Side-chain replacements in an antibody against Pseudonaja textilis cystatin

The starting design is an antibody Fv that sits across a helix, several strands and the adjoining loops of the cystatin domain from Pseudonaja textilis. All structures and binding outcomes here are computed from models of the complex, not measured.

Target: GGLSPRSVTDPDVQKAAEFAVQEYNSLSTNAYYYKQLRIVEAQSQVVAGAKYYLTMELMKTKCAKATGKPKVYKEIQNCELPPKAQQEKLTCHFQVWSRPW

Starting design: VH: QVQLVQSGAEVKKPGSSVKVSCKASGGTLSGHAVSWVRQAPGQGLEWMGGIVPIDGTTNYAQKFQGRVTITADESTSTAYMELSSLRSEDTAVYYCARDTGARYSLTNALAVWGQGTLVTVSS VL: AIRMTQSPSSVSASVGDRVTITCRASQGSFFGVAWYQQKPGRAPKLLISTGSRLESGVPSRFSGGGSGRGFTLTISSLQLEDFATYYCQQEYLITLTFGQGTKVEIK

A model of the two together, with the target as the first chain:
Amino acid sequence: GGLSPRSVTDPDVQKAAEFAVQEYNSLSTNAYYYKQLRIVEAQSQVVAGAKYYLTMELMKTKCAKATGKPKVYKEIQNCELPPKAQQEKLTCHFQVWSRPW
Amino acid sequence: QVQLVQSGAEVKKPGSSVKVSCKASGGTLSGHAVSWVRQAPGQGLEWMGGIVPIDGTTNYAQKFQGRVTITADESTSTAYMELSSLRSEDTAVYYCARDTGARYSLTNALAVWGQGTLVTVSS
Amino acid sequence: AIRMTQSPSSVSASVGDRVTITCRASQGSFFGVAWYQQKPGRAPKLLISTGSRLESGVPSRFSGGGSGRGFTLTISSLQLEDFATYYCQQEYLITLTFGQGTKVEIK
């Protein structure tokens, strides 16, 4: 099937976005965590489960990826942003396949 | 460790059909996406389609739409691919492959592959 | 439909060489591609599942990189067992597309 618009406030959309932010930070070689600013657009596709297509704005934070335990979504979202002159916004496009079983 | 075991090689005449099986041993297909990928002699990999056996959802590459049928039997952990109206260009090794079945994933990558089934189409 | 174009089509290299294979998508990627290794007569083997994530048991000399439309697979110090054909793969709208392959040969 085709893509259908989804509310960015939908709990399932929010969970897909959470996963995307965690995966982005896990895969990125940047020395700092990037946190979610907002979900710009969300769409879904009916498959086994759901596949979400998310356009999201992320922002570099002051939290370094130092040695130690990796941060989870809630911890990443609590990271402070740098001063406005140093802020670097990133627009990312994710697709997240959610299979809840 | 899971293994995907495919049915044996086949020799077919043009215009006929072939059905290749793919059985999971030491694991299951339930909760995974299963793809069929073929490779003609000396050529690259070509995705044909896939199925998610838990609800029967299928998707086919446009090139094969109308000629390929992919099915699964959850009770036997076996997937099938049937290709009809065979021609000599369909001579290839046909692979089944399974993804990880992760609850959340960004990419549908094929983690476990069957050994391949050679299908030769000649008159 | 998305086209995946690999370059080079083949490369001749010696043990110990650094080899880089590139893969370009005709449309934007949703955060990476998968990479596979295939030896003659064998099924493909998944090396990297999402852009840069190595699969279990894959040597650390393999690395993935890139984003958007351009992706790379790098072998930092080629070993004898690395002579094979390599494929990239993208997934979009539950459709999988493979690159045409890159053959890495002994010089």

Numbering runs sequentially along each chain. Heavy-chain CDR-H3 pairs its backbone with target W97 and R99 and reaches F19 on the target's helix. The light chain covers target L27, K51, Y53 and H93 through Q95. Each trial alters the template, meaning the best design so far, and is compared with it.

Problem: Would light-chain F30L and F31A strengthen the grip on the target?

Solution: No, the predicted grip weakens. Light-chain F30 lies against target H93, F94 and Q95, and light-chain F31 against target Y24 and L27. The smaller replacements only graze the target, suggesting that this patch rewards broad aromatic surfaces.

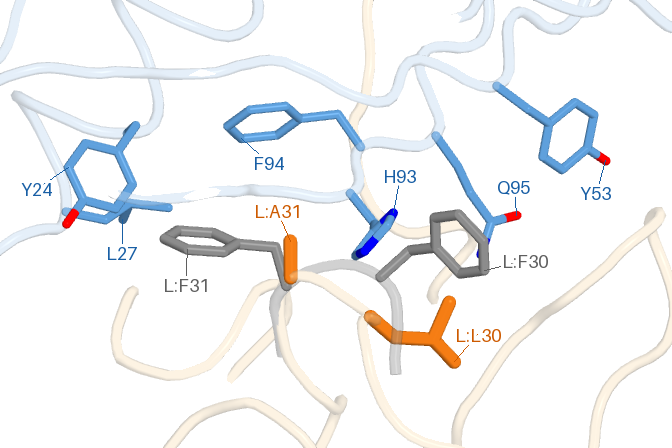
Light-chain F30L and F31A near target Y24, L27 and H93 through Q95, with old side chains gray, new ones orange and target residues blue. Throughout, dashed lines are the polar contacts of just the one model drawn; some don't hold up in repeat predictions, and the text doesn't count them.

Problem: By your best estimate, do light-chain F31I and E91V strengthen, weaken or preserve binding?

Solution: They weaken it greatly, by this estimate. The variant has no reliable pose, so its contacts are unknown. Isoleucine removes the ring beside target Y24 and L27, while valine cannot keep the glutamate's salt bridge to target K51. Either loss could matter.

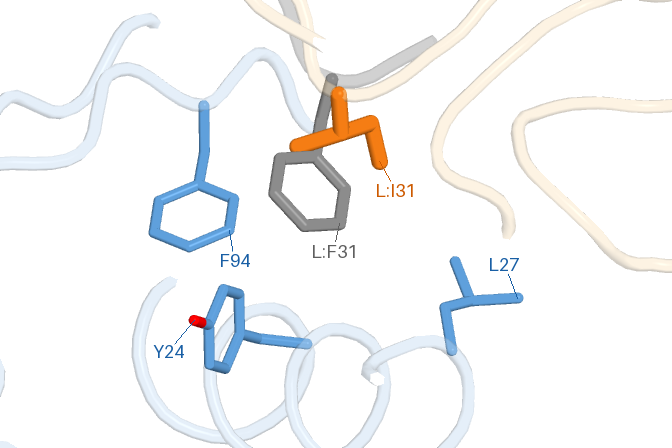
Light-chain F31I, laid onto the earlier design's pose, near target Y24, L27 and F94.

Problem: Does the variant with heavy-chain L106K and light-chain Y92F bind less well than the template?

Solution: Yes, far less well in the prediction. The leucine rests on target F19 and E23, and the tyrosine on target Y53. No dependable pose emerges. A charge beside target F19 may be costly, though the tyrosine's lost hydroxyl could also contribute.

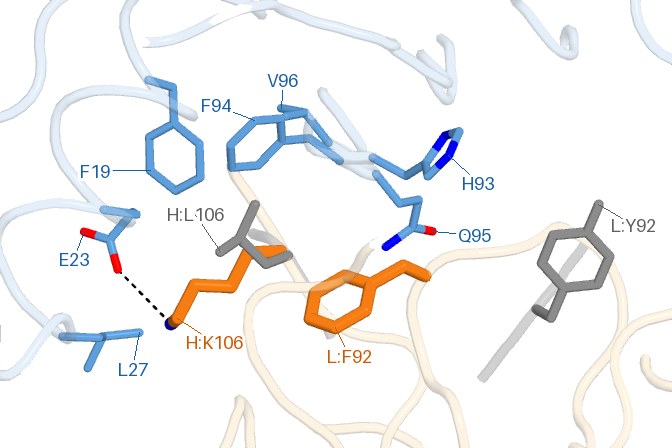
Heavy-chain L106K and light-chain Y92F near target F19, E23 and H93 through V96.

Problem: Before anyone orders heavy-chain D99F with light-chain S52V, does this pair hurt binding?

Solution: Yes, predicted binding suffers badly. The variant's placement is uncertain. The serine only brushes target L27, whereas the aspartate forms a salt bridge with target R99 that phenylalanine cannot, making that the likelier cause.

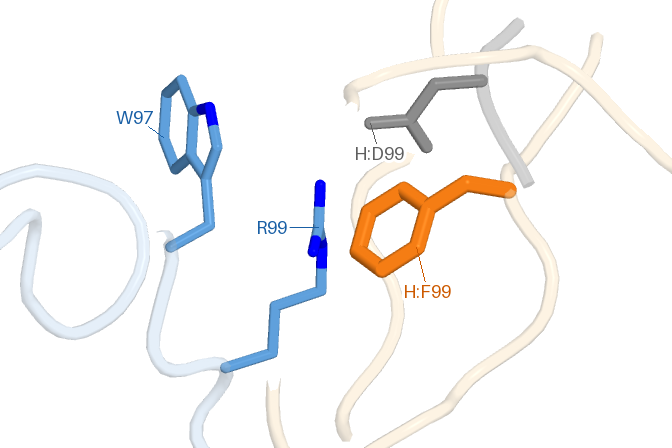
Heavy-chain D99F near target W97 and R99.

Problem: Is binding better after heavy-chain A33D and I54Y, or not?

Solution: It is predicted to be much worse. The alanine contacts target W97 and the isoleucine target W101, but the variant finds no convincing pose. Aspartate may be hard to bury against tryptophan, or tyrosine may crowd its surroundings.

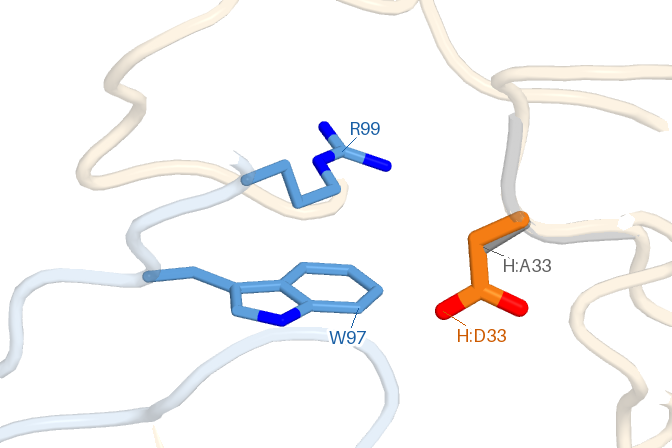
Heavy-chain A33D, laid onto the earlier design's pose, near target W97 and R99.

Problem: What is the expected binding outcome of heavy-chain Y104W and light-chain I94F?

Solution: Probably improved binding. Tryptophan keeps the tyrosine's contacts with target F19 and S98 and adds K15, A16 and V96. Phenylalanine keeps the isoleucine's contact with target V47 and adds Q45, K51 and W97. Heavy-chain L106 also reaches target V96. Both larger rings seem to cover previously unused surface, and both enter the template.

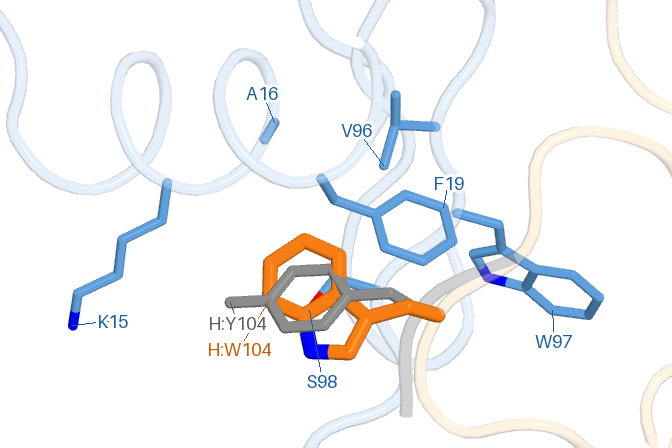
Heavy-chain Y104W near target K15, A16, F19, V96 and S98.

Problem: Would heavy-chain D99K and light-chain R53Q tighten the binder's hold?

Solution: No, the predicted hold is far weaker. The original residues form salt bridges with target R99 and E23, respectively, and neither replacement has the charge to do so. Lysine may even repel target R99, but no trustworthy pose is available to confirm this.

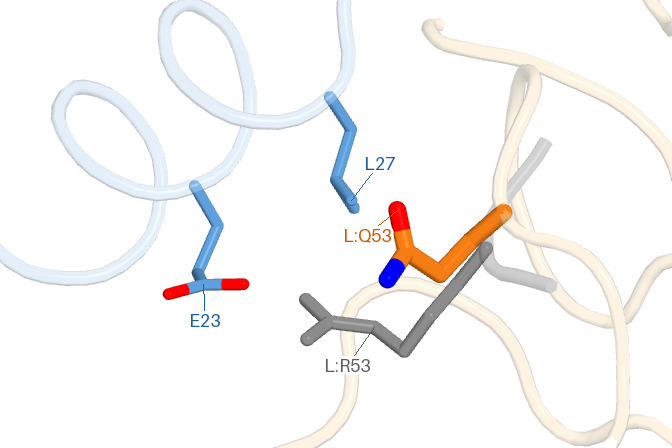
Light-chain R53Q near target E23 and L27.

Problem: What is your estimate for heavy-chain G31N and light-chain E91D: stronger, weaker or preserved binding?

Solution: Stronger, by this estimate. Asparagine retains the glycine's backbone hydrogen bond to target R99 and adds packing against W101. The shorter aspartate preserves the salt bridge to target K51 and the backbone hydrogen bond to Q95. Light-chain S29 gains target H93, while light-chain T50 loses target L27. Added contact with the charge pair intact may explain the gain. Both replacements are kept.

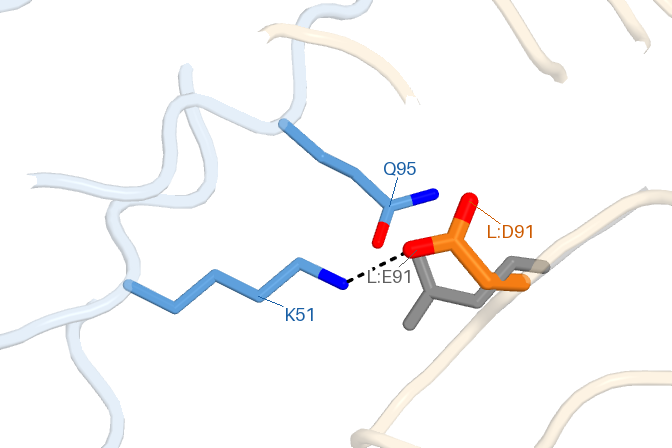
Light-chain E91D near target K51 and Q95.

Problem: Does the variant with heavy-chain W104F and light-chain R53N bind less well than the template?

Solution: Yes, it is predicted to bind less well. Phenylalanine holds target F19 and S98 but gives up K15, A16 and V96, consistent with this site suiting a larger ring. Asparagine stays against target L27 but loses the salt bridge to E23, so the cause may be shared.

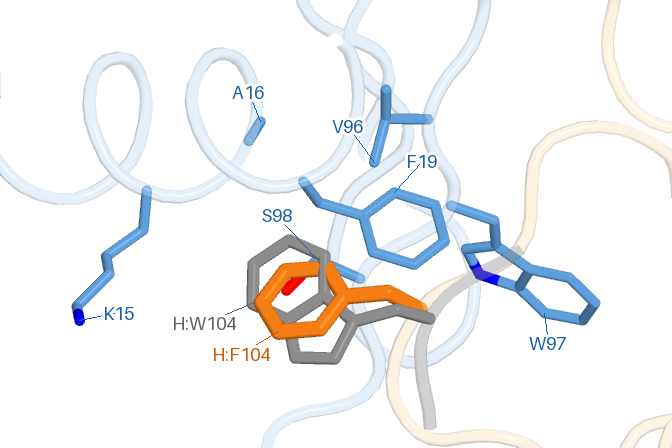
Heavy-chain W104F near target K15, A16, F19, V96 and S98.

Problem: Would heavy-chain V52I with light-chain R53I hurt binding?

Solution: Yes, computed binding suffers severely. Heavy-chain I52 meets target A48 and W97 just as valine does. Light-chain I53 keeps target L27 but not the salt bridge to E23, and heavy-chain R103 loses a hydrogen bond to the backbone of target P100. These changes do not readily explain so large a drop.

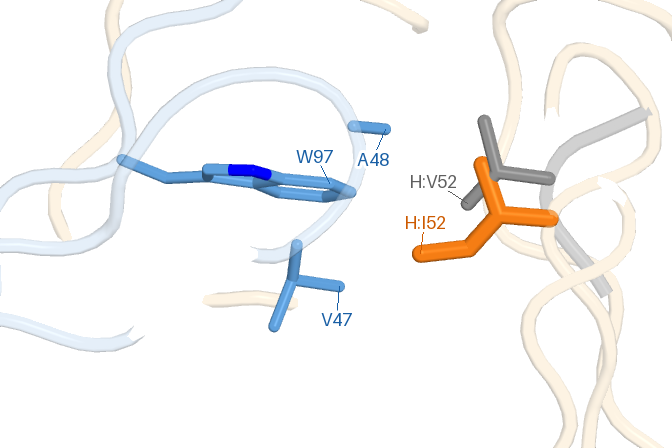
Heavy-chain V52I near target V47, A48 and W97.

Problem: Is binding better after heavy-chain A33F and light-chain G51V, or not?

Solution: Better, yes, as modelled. Phenylalanine offers target W97 a whole ring in place of a methyl group, while valine brushes target L27, where glycine has no steady contact. CDR-H2 contacts also shift: heavy-chain V52 and T57 gain target V47, heavy-chain I54 trades target W101 for A48, and heavy-chain V52 and D55 stop packing against A48. Fuller hydrophobic coverage plausibly helps, and both replacements join the template.

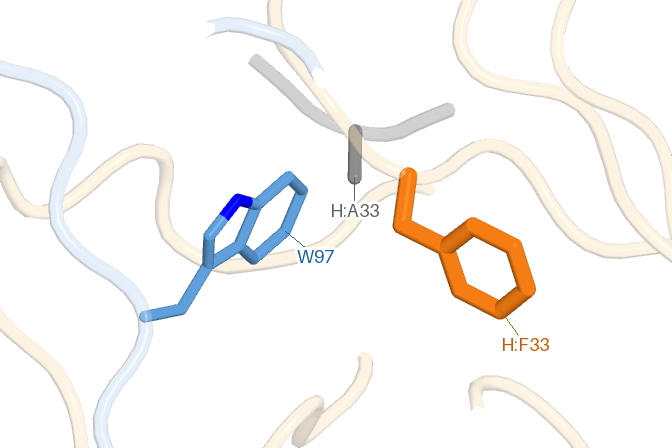
Heavy-chain A33F near target W97.

Problem: What binding outcome is expected from heavy-chain L106Y and light-chain D91G?

Solution: Probably greatly diminished binding. Tyrosine keeps target F19 and V96 and exchanges E23 for L27 and F94. Glycine loses the aspartate's links to target K51 and Q95, and light-chain Y92 and L93 lose packing against target Y53 and L3, respectively. New contacts elsewhere apparently fail to offset a loosened CDR-L3.

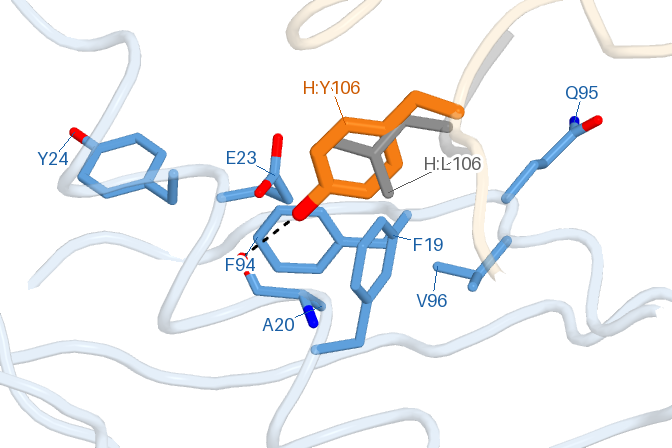
Heavy-chain L106Y near target F19, E23, F94 and V96.

Problem: Would light-chain V51L and R53S strengthen the grip?

Solution: No, predicted binding stays roughly where it is, and the template stands. Leucine settles more fully onto target L27, while serine only skims it and loses the salt bridge to E23. That bridge therefore seems dispensable, at least with the leucine present.

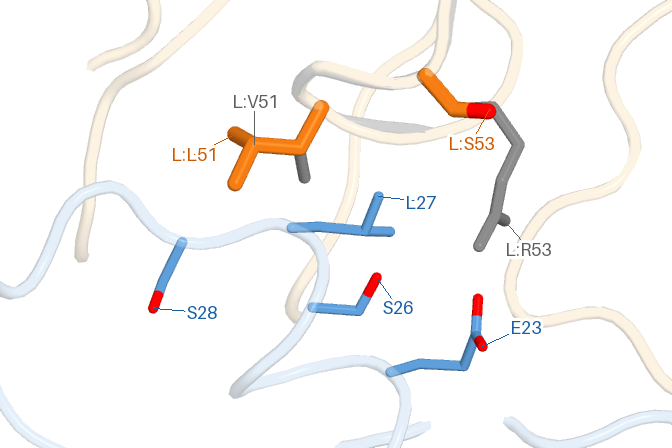
Light-chain R53S and V51L near target E23 and L27.

Problem: Would you estimate that heavy-chain L106P and light-chain R53D strengthen, weaken or preserve binding?

Solution: They weaken it, by this estimate. Proline keeps target F19 but loses E23 and V96. Aspartate hardly reaches target L27 and replaces the partner of target E23 with a like charge. Thinner packing and repulsion could both contribute, despite a new hydrogen bond from heavy-chain S105 to target R99.

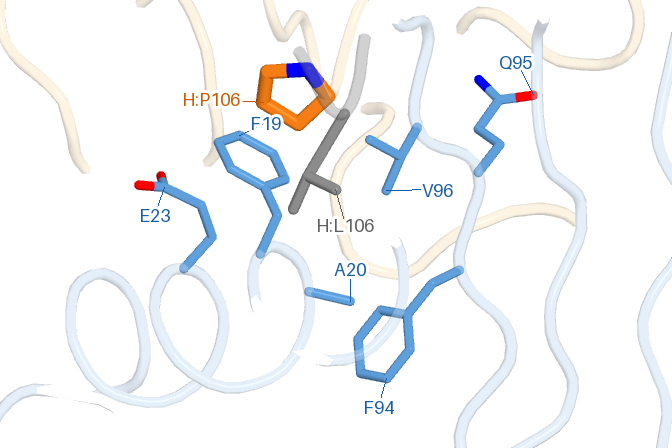
Heavy-chain L106P near target F19, E23 and V96.

Problem: Does the variant with heavy-chain S105Y and light-chain F94N bind less well than the template?

Solution: Yes, much less well in the prediction. Tyrosine retains the backbone pairing with target W97 and adds packing against W97 and R99. Asparagine hydrogen-bonds to target Q45 and K51 but abandons the ring's packing, including against V47 and W97. CDR-H2 also loses packing on target V47 and A48. Polar bonds seem a poor substitute here, although the tyrosine may also displace its neighbours.

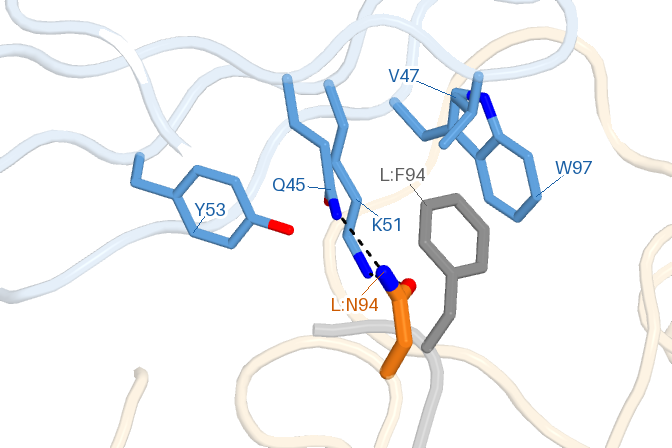
Light-chain F94N near target Q45, V47, K51 and W97.

The best design carries heavy-chain G31N, A33F and Y104W with light-chain G51V, E91D and I94F. It has a confidently modelled interface and is predicted to bind far better than the starting design.

Final design: VH: QVQLVQSGAEVKKPGSSVKVSCKASGGTLSNHFVSWVRQAPGQGLEWMGGIVPIDGTTNYAQKFQGRVTITADESTSTAYMELSSLRSEDTAVYYCARDTGARWSLTNALAVWGQGTLVTVSS VL: AIRMTQSPSSVSASVGDRVTITCRASQGSFFGVAWYQQKPGRAPKLLISTVSRLESGVPSRFSGGGSGRGFTLTISSLQLEDFATYYCQQDYLFTLTFGQGTKVEIK

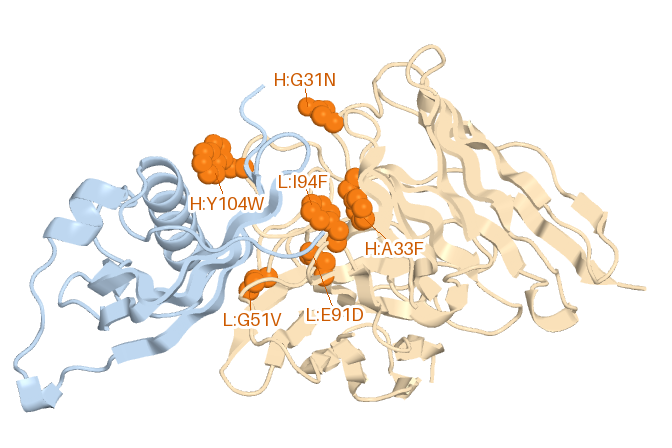
The final complex, with the target pale blue, the binder pale orange and side chains that differ from the start as orange spheres.

Because replacements come in pairs, each position's preference is an inference. The predictions favor aromatic coverage: tryptophan at heavy-chain 104 against target F19 and V96, phenylalanine at heavy-chain 33 and light-chain 94 around target W97, and the original phenylalanines at light-chain 30 and 31. They also favor acids at heavy-chain 99 and light-chain 91, facing target R99 and K51, and leucine at heavy-chain 106, with CDR-H3 backbone pairing intact. Light-chain R53 appears more negotiable. The changes to avoid, by these predictions, are shrinking the rings, removing either acid, and placing charged or polar side chains against the target's hydrophobic patches.